The target is a CdiI immunity protein domain-containing protein from Mycobacteriaceae.

Target sequence: MTLGDDFSLSDAIALYLKRYPGKNDEEFNAQYGSASDSALAGVKSILREAMQIEPDWDRLSLNEAGDYVESVIHDRYPDLNAKALEAIGNYYTFLMR

Starting nanobody, numbered sequentially along the chain: EVQLVESGGGVVQPGGSLRLSCAASGFTFSRRYLYWYRQAAGIERELIASIDTDGNTYYVDSVKGRFTISRDNSENTMYLQMNSLRAEDTGLYYCASGPQMVDGEVDEPFLYWGQGTLVTVSS

Structure prediction before any mutation:
């Protein structure tokens, strides 16, 4: 049985974003231990992509833009679960308010 | 393709003035916070000024009263007017754009970055 290297990216995203934005470092580090740097790098890579998506602001409200970002990220990362996608969308709308 | 292109840097004597510009393209300029950073040799890049989407400004103490950040959304351009320049203002000046600050901090990996323009203040 091998421990410490395996993690669900969806679970890592949801845990990291549990307390907008990123104030959940203690709980995250406790969960991932020696894998924390790797898990965080994966999470931050996806969040960076999300923050750089450019919705059509002429047509979309803030919440519709968040939904759009979720759909783009889901297309790029089809294995992300709904909880992770919703967390990303909510984080986007918080930071782009 | 996102671009941020700084201009207006140069050599100036202490007490002098410079006006930096940051021309932006490839993103919705009016929806993004805008930032000026500077980097002196051997020092970490530091945030010096920001302007939000409503035009509210923030400055670090070392430049407050001497520097003025502004934005022109119709021209997709941000400016930094630098007056009363001092030798310690010498460095590379970067424009950056991205999401809002949280608790006075910027998540720098989420920013778009320019290439920097050099400001040299020397007697």
């Amino acid at each position: 049985m091998t421990l410490g290297d395996d993690f669900s990216l969806s679970d890592a995203i949801a845990l990291y974003l549990k307390r907008y934005p990123g104030k959940n470092d203690e709980e995250f580090n406790a969960q991932y231990g020696s894998a924390s740097d790797s898990a965080l790098a994966g999470v931050k890579s996806i969040l960076r992509e999300a923050m750089q998506i450019e919705p059509d602001w002429d047509r979309l409200s803030l919440n519709e833009a968040g939904d759009y970002v979720e759909s783009v990220i889901h297309d790029r990362y089809p294995d992300l679960n709904a909880k992770a996608l919703e967390a990303i969308g909510n984080y986007y709308t918080f930071l782009m308010r | 393709e996102v671009q941020l292109v700084e201009s207006g840097g140069g050599v100036v004597q202490p007490g002098g003035s410079l006006r930096l510009s940051c021309a932006a393209s490839g993103f919705t300029f009016s929806r993004r916070y805008l930032y000026w950073y500077r980097q002196a040799a051997g020092i970490e890049r530091e945030l010096i000024a920001s302007i939000d989407t409503d035009g509210n400004t923030y400055y670090v103490d070392s430049v407050k009263g001497r520097f003025t950040i502004s934005r022109d959304n119709s021209e997709n351009t941000m400016y930094l007017q630098m007056n009363s320049l001092r030798a310690e203002d010498t460095g590379l000046y970067y424009c950056a754009s991205g999401p809002q600050m949280v608790d006075g901090e910027v998540d720098e990996p989420f920013l778009y970055w320019g290439q920097g323009t050099l400001v040299t203040v020397s007697s």

All structures and binding effects here are computed, and it would take experiments to confirm them.

## Design 1: Thr28Glu and Pro99Arg

Do Thr28Glu in CDR1 and Pro99Arg in CDR3 leave the binder's affinity intact?

Prediction: No, affinity drops sharply. The binder's Thr28 hydrogen-bonds to target Glu54 and rests against Trp57, while its Pro99 lies against target Leu95. With both swaps, no reliable binding arrangement emerges. A glutamate may repel target Glu54, but either swap could be responsible. The starting nanobody remains the working design.

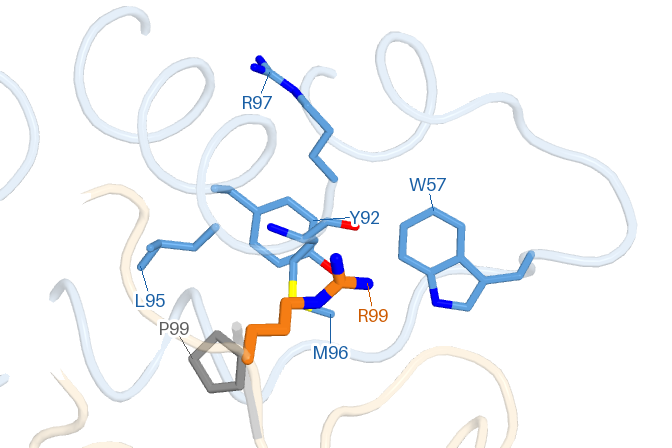
Pro99Arg overlaid on the earlier pose, with the old side chain gray, the new one orange, and target residues including Trp57, Leu95 and Met96 blue. Each close-up shows one of several predicted models, with close polar atoms joined by dashes; a bond that most other predictions lack is treated as absent in the text.

## Design 2: Pro99Trp

Does Pro99Trp leave the target bound more firmly than the working design does?

Prediction: No, less firmly. Proline's compact ring sits against target Leu95, whereas the tryptophan variant cannot be placed with confidence. Tryptophan is also hydrophobic, so the trouble may be its bulk or the loss of proline's restraint on the loop.

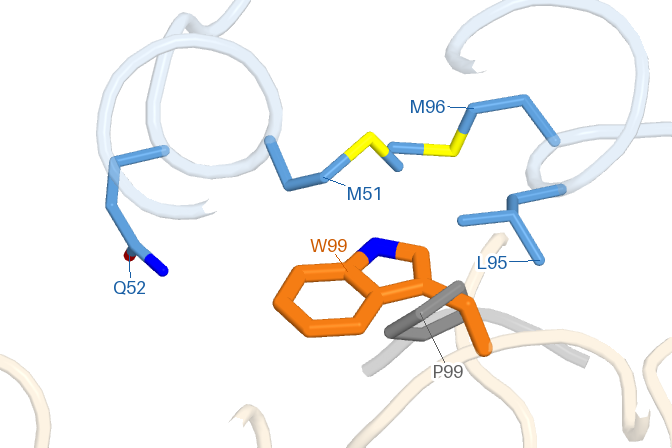
Pro99Trp beside target Met51, Gln52, Leu95 and Met96.

## Design 3: Phe27Lys and Phe110Trp

In what direction, if any, would Phe27Lys and Phe110Trp move binding?

Prediction: Steeply downward. In CDR1, Phe27 leans on target Glu54. In CDR3, Phe110 covers a largely hydrophobic patch of target Leu47, Arg48, Met51, Tyr91 and Leu95. The variant has no dependable pose. Tryptophan may fit that patch poorly, though its effect cannot be separated from the lysine's.

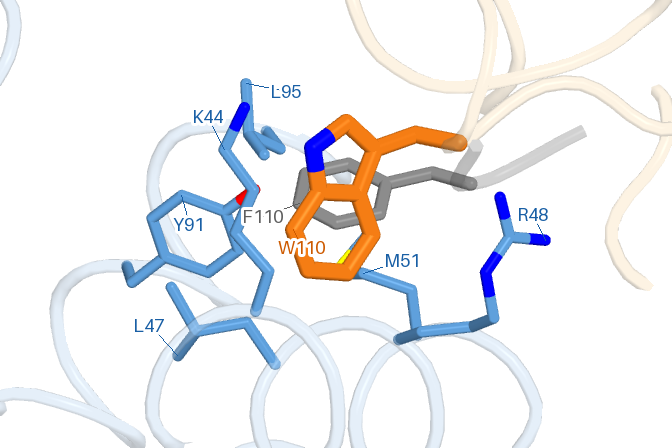
Phe110Trp among target Leu47, Arg48, Met51, Tyr91 and Leu95.

## Design 4: Phe27Arg and Tyr112Lys

Suppose Phe27Arg and Tyr112Lys were present. Would the nanobody become a poorer binder?

Prediction: Yes, a poorer one. Tyr112 in CDR3 lies against target Gln52 and hydrogen-bonds to its backbone, while binder Phe27 meets target Glu54. Replacing both rings with flexible, positive side chains leaves the pose uncertain. Any attraction to the acidic target residues near Arg27 apparently fails to compensate.

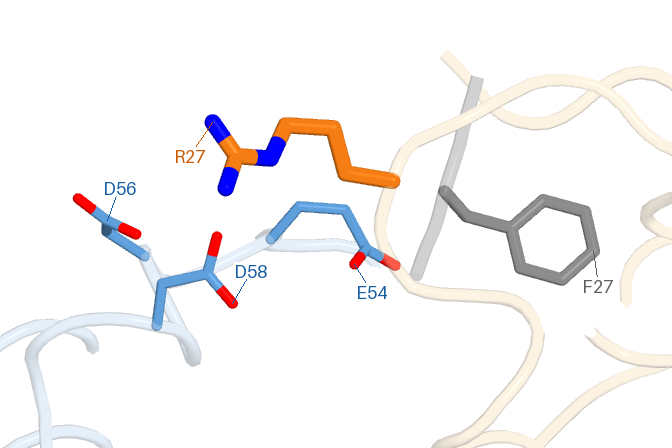
Phe27Arg overlaid on the earlier pose, near target Glu54, Asp56 and Asp58.

## Design 5: Arg32Lys and Asp103Glu

Would you keep the variant with Arg32Lys and Asp103Glu, or drop it?

Prediction: Either way; binding hardly shifts. In CDR1, Lys32 retains arginine's salt bridge to target Glu54 and its contact with Met96. It loses a hydrogen bond to the backbone of target Met51, which seems dispensable. Position 103 in CDR3 merely trades a glancing contact with target Lys23 for one with Pro21. The working design is unchanged.

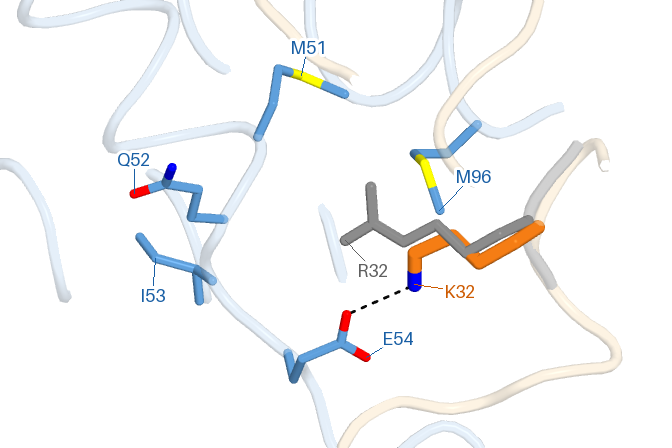
Arg32Lys with target Met51, Glu54 and Met96.

## Design 6: Arg31Leu

Does Arg31Leu in CDR1 leave affinity intact?

Prediction: No, affinity falls a long way. The binder's Arg31 lies along target Trp57 and hydrogen-bonds to the backbone of target Met96. With leucine, no convincing complex is found. Leucine is shorter and its side chain cannot donate a hydrogen bond, so this lone swap suggests that arginine's reach and polar tip matter.

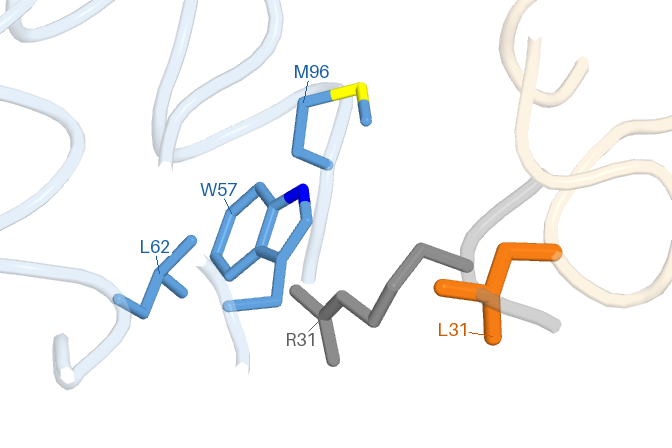
Arg31Leu near target Trp57, Leu62 and Met96.

## Design 7: Arg32Phe

I'm curious: is the target held more firmly with Arg32Phe than with the working design?

Prediction: No, less firmly. Phenylalanine can supply neither arginine's salt bridge to target Glu54 nor its side-chain hydrogen bonding, and the binder's placement becomes doubtful. Since lysine is tolerated here, the missing polar partner for Glu54 is a plausible cause.

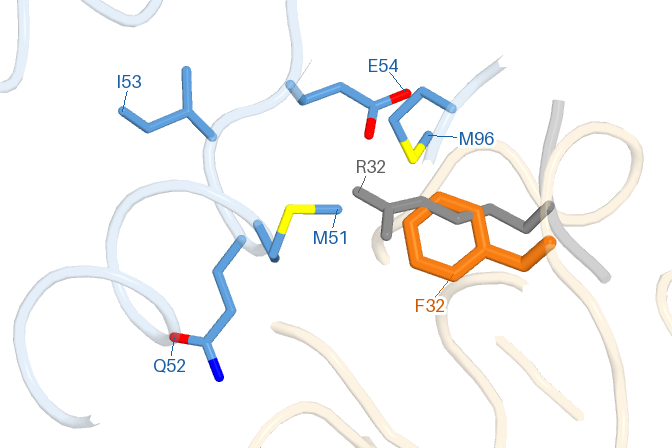
Arg32Phe beside target Met51, Glu54 and Met96.

## Design 8: Arg32His and Val102Phe

Which way, if any, would Arg32His and Val102Phe move binding?

Prediction: Downward. The binder's Arg32 pairs with target Glu54, and Val102 in CDR3 sits against target Pro21. The variant settles into no clear pose. Histidine, short and mostly neutral, may be a poor partner for Glu54, or phenylalanine may crowd the target loop around Pro21.

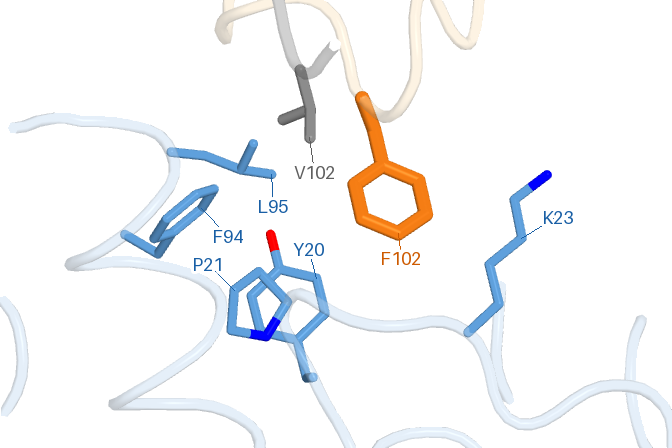
Val102Phe near target Tyr20, Pro21 and Phe94.

## Design 9: Phe27Asp, Arg31Tyr and Leu111Phe

Suppose the nanobody carried Phe27Asp, Arg31Tyr and Leu111Phe. Would it be a poorer binder?

Prediction: Yes, a far poorer one. The swaps put a negative charge near target Glu54, remove the arginine that engages target Trp57 and Met96, and enlarge a CDR3 residue that only brushes target Gln52. No trustworthy pose remains. Design 6 makes the loss of Arg31 a suspect, although all three may contribute.

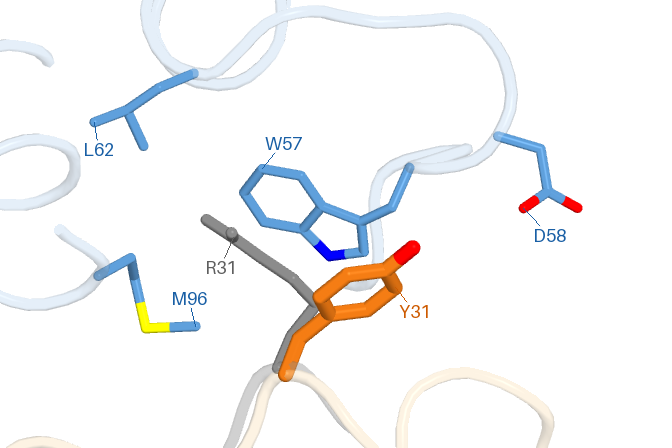
Arg31Tyr overlaid on the earlier pose, with target Trp57, Asp58, Leu62 and Met96.

## Design 10: Phe110Pro

Would you keep the Phe110Pro variant or drop it?

Prediction: Keep it; binding improves. Phenylalanine's broad hydrophobic contact disappears, but the backbone of Pro110 hydrogen-bonds to target Arg48, and binder Leu111 now nestles against target Arg48, Met51 and Gln52. Hydrogen bonds from binder Gln100 and Tyr112 to the target backbone, at Leu95 and Gln52 respectively, are lost. Proline may reshape CDR3 in a way that outweighs these losses. This becomes the working design.

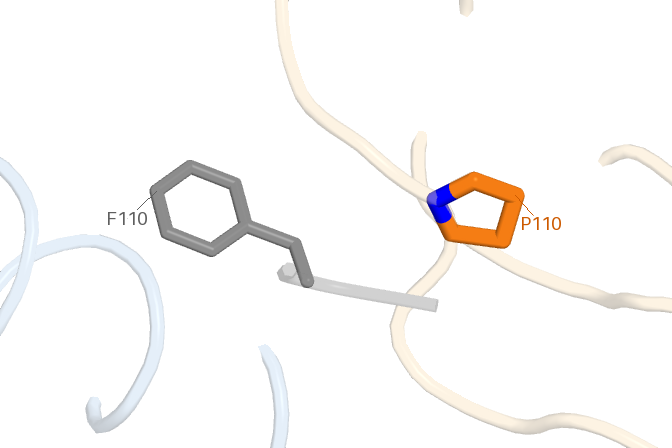
Phe110Pro with the old binder overlaid on the new pose and no target residue close enough to draw.

## Design 11: Arg32Tyr and Gln100Arg

Do Arg32Tyr and Gln100Arg leave the working design's affinity intact?

Prediction: Affinity actually increases. The binder's Tyr32 hydrogen-bonds to target Glu54 in place of the salt bridge and stays against Met96. Its hydroxyl may supply what phenylalanine lacks here. In CDR3, where Gln100 only grazes the target, Arg100 presses against target Phe94 and Leu95 and restores the backbone hydrogen bond to Leu95, despite the like charge of target Arg97 nearby. Neither swap can be credited alone, and both carry forward.

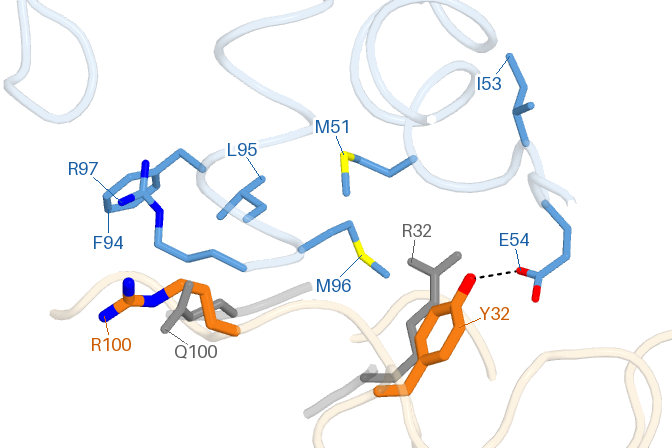
Arg32Tyr and Gln100Arg with target Glu54, Phe94, Leu95, Met96 and Arg97.

## Design 12: Phe27Gly and Thr28Leu

Would you expect Phe27Gly and Thr28Leu to give a firmer hold than the working design has?

Prediction: No, a weaker one. Leu28 still meets target Trp57 but loses threonine's hydrogen bonds to target Glu54, and binder Tyr32 loses its bond to Glu54 too. Gly27 gives up only a faint contact, though it may loosen CDR1. The undoing of the bonds around Glu54 is a likely explanation.

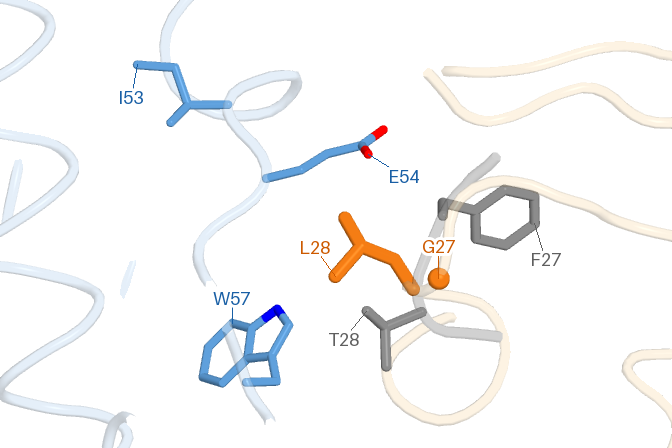
Thr28Leu and Phe27Gly beside target Ile53, Glu54 and Trp57.

## Design 13: Tyr58Thr

In what direction, if any, would Tyr58Thr move binding?

Prediction: No direction; it stays about where it is. This CDR2 position makes no lasting target contact as either tyrosine or threonine, which probably explains why the ring is not missed. The working design keeps Tyr58.

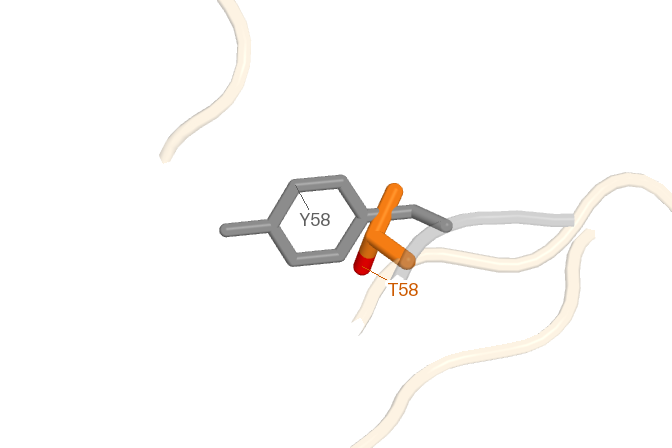
Tyr58Thr, with no target residue near enough to show.

## Design 14: Glu108Asp

Suppose Glu108Asp were present in CDR3. Would the nanobody become a poorer binder?

Prediction: No, about as good as before. Glu108 skims target Tyr91, whereas the shorter Asp108 forms a salt bridge with target Lys44. The new pairing brings no evident gain, perhaps because water competes for both charges. The swap is not carried forward.

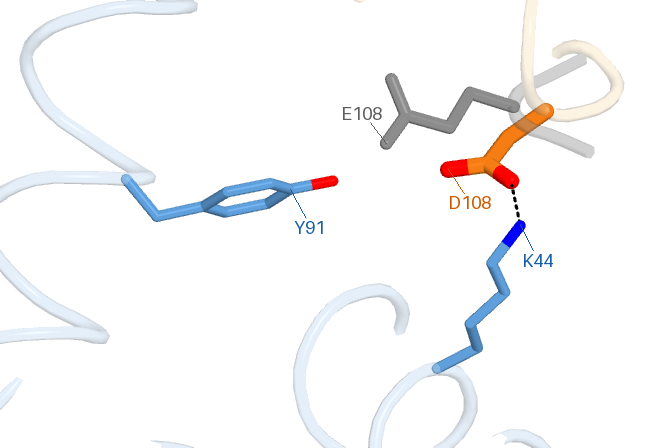
Glu108Asp with target Lys44 and Tyr91.

## Design 15: Asp107Tyr and Pro110Asp

Would you keep or drop a variant with Asp107Tyr and Pro110Asp in CDR3?

Prediction: Drop it; binding suffers. Asp110 lies against target Met51 and lacks proline's backbone hydrogen bond to target Arg48. The pose shifts, and binder Leu111 comes away from both residues. Tyr107 adds only light contact with target Lys44 and Arg48, where aspartate has nothing steady. A charge on the hydrophobic patch may be part of the cost.

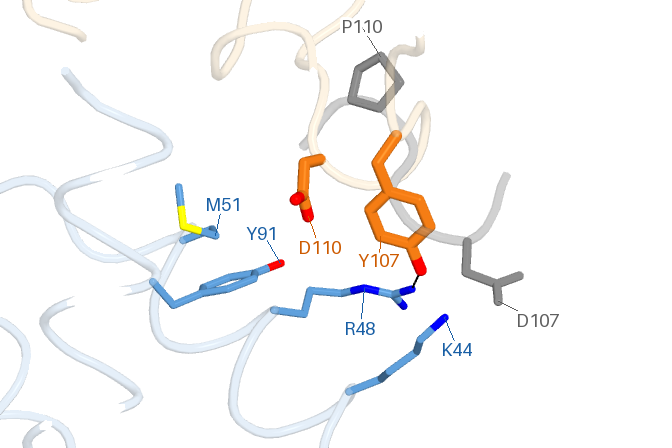
Pro110Asp and Asp107Tyr near target Lys44, Arg48, Met51 and Tyr91.

## Design 16: Pro99Leu and Gly104Gln

Is affinity intact after Pro99Leu and Gly104Gln in CDR3?

Prediction: No, affinity drops. Leu99 touches target Met51 and Leu95 as proline does, and Gln104 loses glycine's marginal contact with target Lys23. Binder Tyr32 gains a hydrogen bond to the Met51 backbone, but binder Arg100 loses both its packing and its backbone bond with Leu95. Replacing proline or glycine changes backbone preferences, so either swap could disturb the loop.

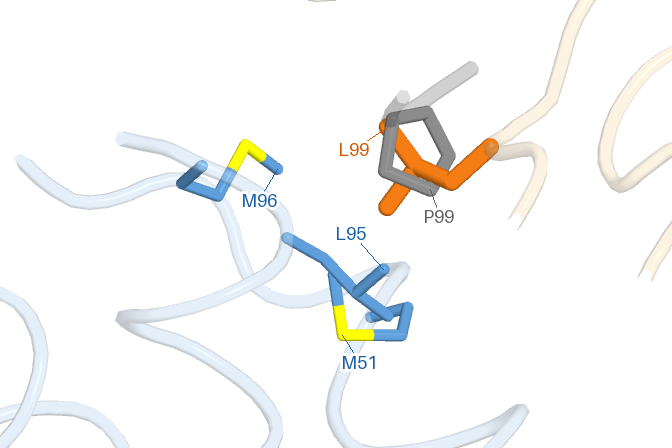
Pro99Leu beside target Met51, Leu95 and Met96.

## Design 17: Asn56Ser, Pro109Asp and Pro110Leu

I'd appreciate your insight: do Asn56Ser, Pro109Asp and Pro110Leu leave the target bound more firmly than the working design does?

Prediction: Yes, more firmly. Leu110 settles against target Arg48 and Met51, taking over from binder Leu111. Both prolines' backbone hydrogen bonds to Arg48 disappear, and Asp109 only brushes that residue. Position 56 in CDR2 has no stable target contact before or after. Leucine's hydrophobic fit plausibly helps, though it is not tested alone. All three swaps enter the working design.

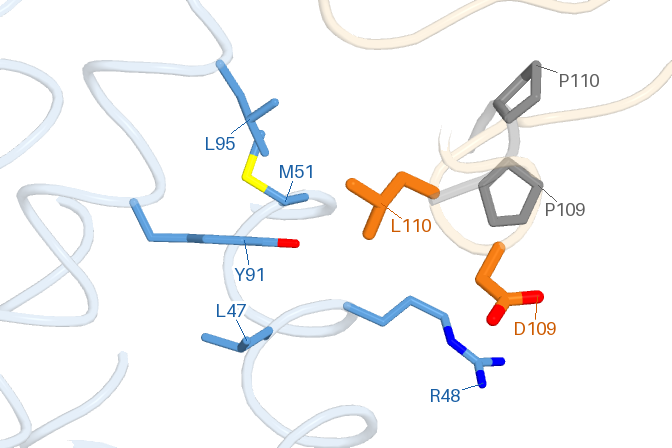
Pro110Leu and Pro109Asp near target Arg48, Met51 and Tyr91, with the old binder overlaid on the new pose.

## Design 18: Tyr32Trp, Pro99Leu and Leu110Asp

Which way, if any, would Tyr32Trp, Pro99Leu and Leu110Asp move binding?

Prediction: Far downward. The swaps remove the hydroxyl that bonds to target Glu54, replace the proline against target Met51 and Leu95, and put a charge where leucine meets target Arg48 and Met51. The variant cannot be reliably positioned. Leu99 and Asp110 each appear in an earlier setback, but never alone, so their shares are unclear.

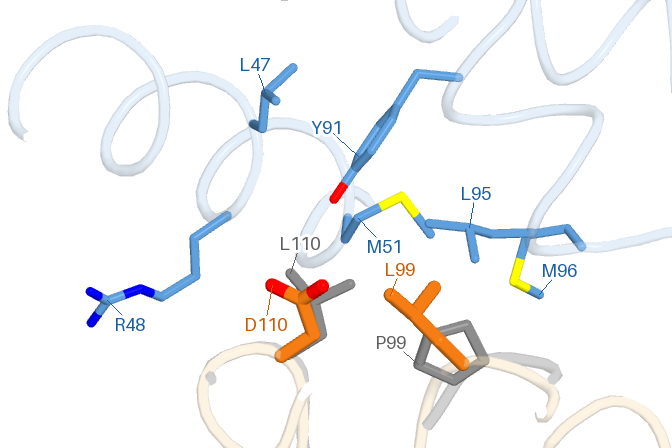
Leu110Asp and Pro99Leu overlaid on the earlier pose, with target Arg48, Met51, Tyr91 and Leu95.

## Design 19: Arg100Ser and Val102Gly

Suppose Arg100Ser and Val102Gly were present. Would this be a poorer binder?

Prediction: Yes, a much poorer one. In the working design, Arg100 lies across target Phe94 and Leu95, and binder Val102 also rests on Phe94. With both side chains cut back, no well-defined pose is found. Serine and glycine probably offer too little surface to cover these hydrophobic residues.

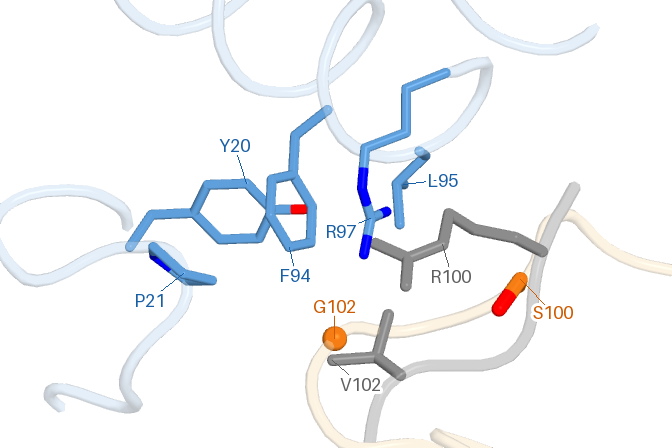
Arg100Ser and Val102Gly near target Pro21, Phe94, Leu95 and Arg97.

## What does this target want from a binder?

Design 17 is the best overall and is predicted to bind far better than the start. It carries Arg32Tyr, Asn56Ser, Gln100Arg, Pro109Asp and Phe110Leu.

Final sequence: EVQLVESGGGVVQPGGSLRLSCAASGFTFSRYYLYWYRQAAGIERELIASIDTDGSTYYVDSVKGRFTISRDNSENTMYLQMNSLRAEDTGLYYCASGPRMVDGEVDEDLLYWGQGTLVTVSS

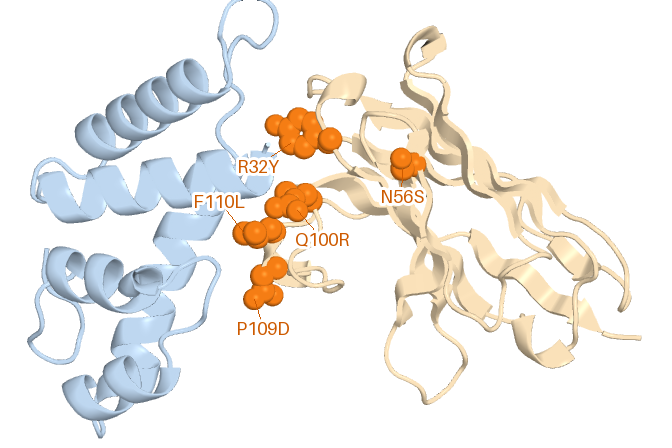
The whole final complex, with the target pale blue, the binder pale orange and side chains that differ from the start as orange spheres.

In CDR1, the predictions favor side chains that both pack and hydrogen-bond. Thr28 and Tyr32 bond to target Glu54 while resting on target Trp57 and Met96 respectively, and the binder's long Arg31 spans Trp57 and the Met96 backbone. Arginine and lysine also serve at position 32, suggesting that a polar partner able to reach Glu54 is what counts.

In CDR3, they favor covering the target's hydrophobic helix surfaces: compact Pro99 on target Met51 and Leu95, long Arg100 on target Phe94 and Leu95, small hydrophobic Val102 on target Phe94, and Leu110 on target Arg48 and Met51. Broader contact is not always better, since proline outperforms phenylalanine at position 110.

The predictions argue most directly against Leu31, Phe32 and Trp99 in the binder, each tested alone. Combined swaps also caution against a charge at 27, replacing Thr28, leucine at 99, aspartate at 110, and shrinking 100 and 102 together. The swaps tried at binder positions 58, 103 and 108 appear to make little difference.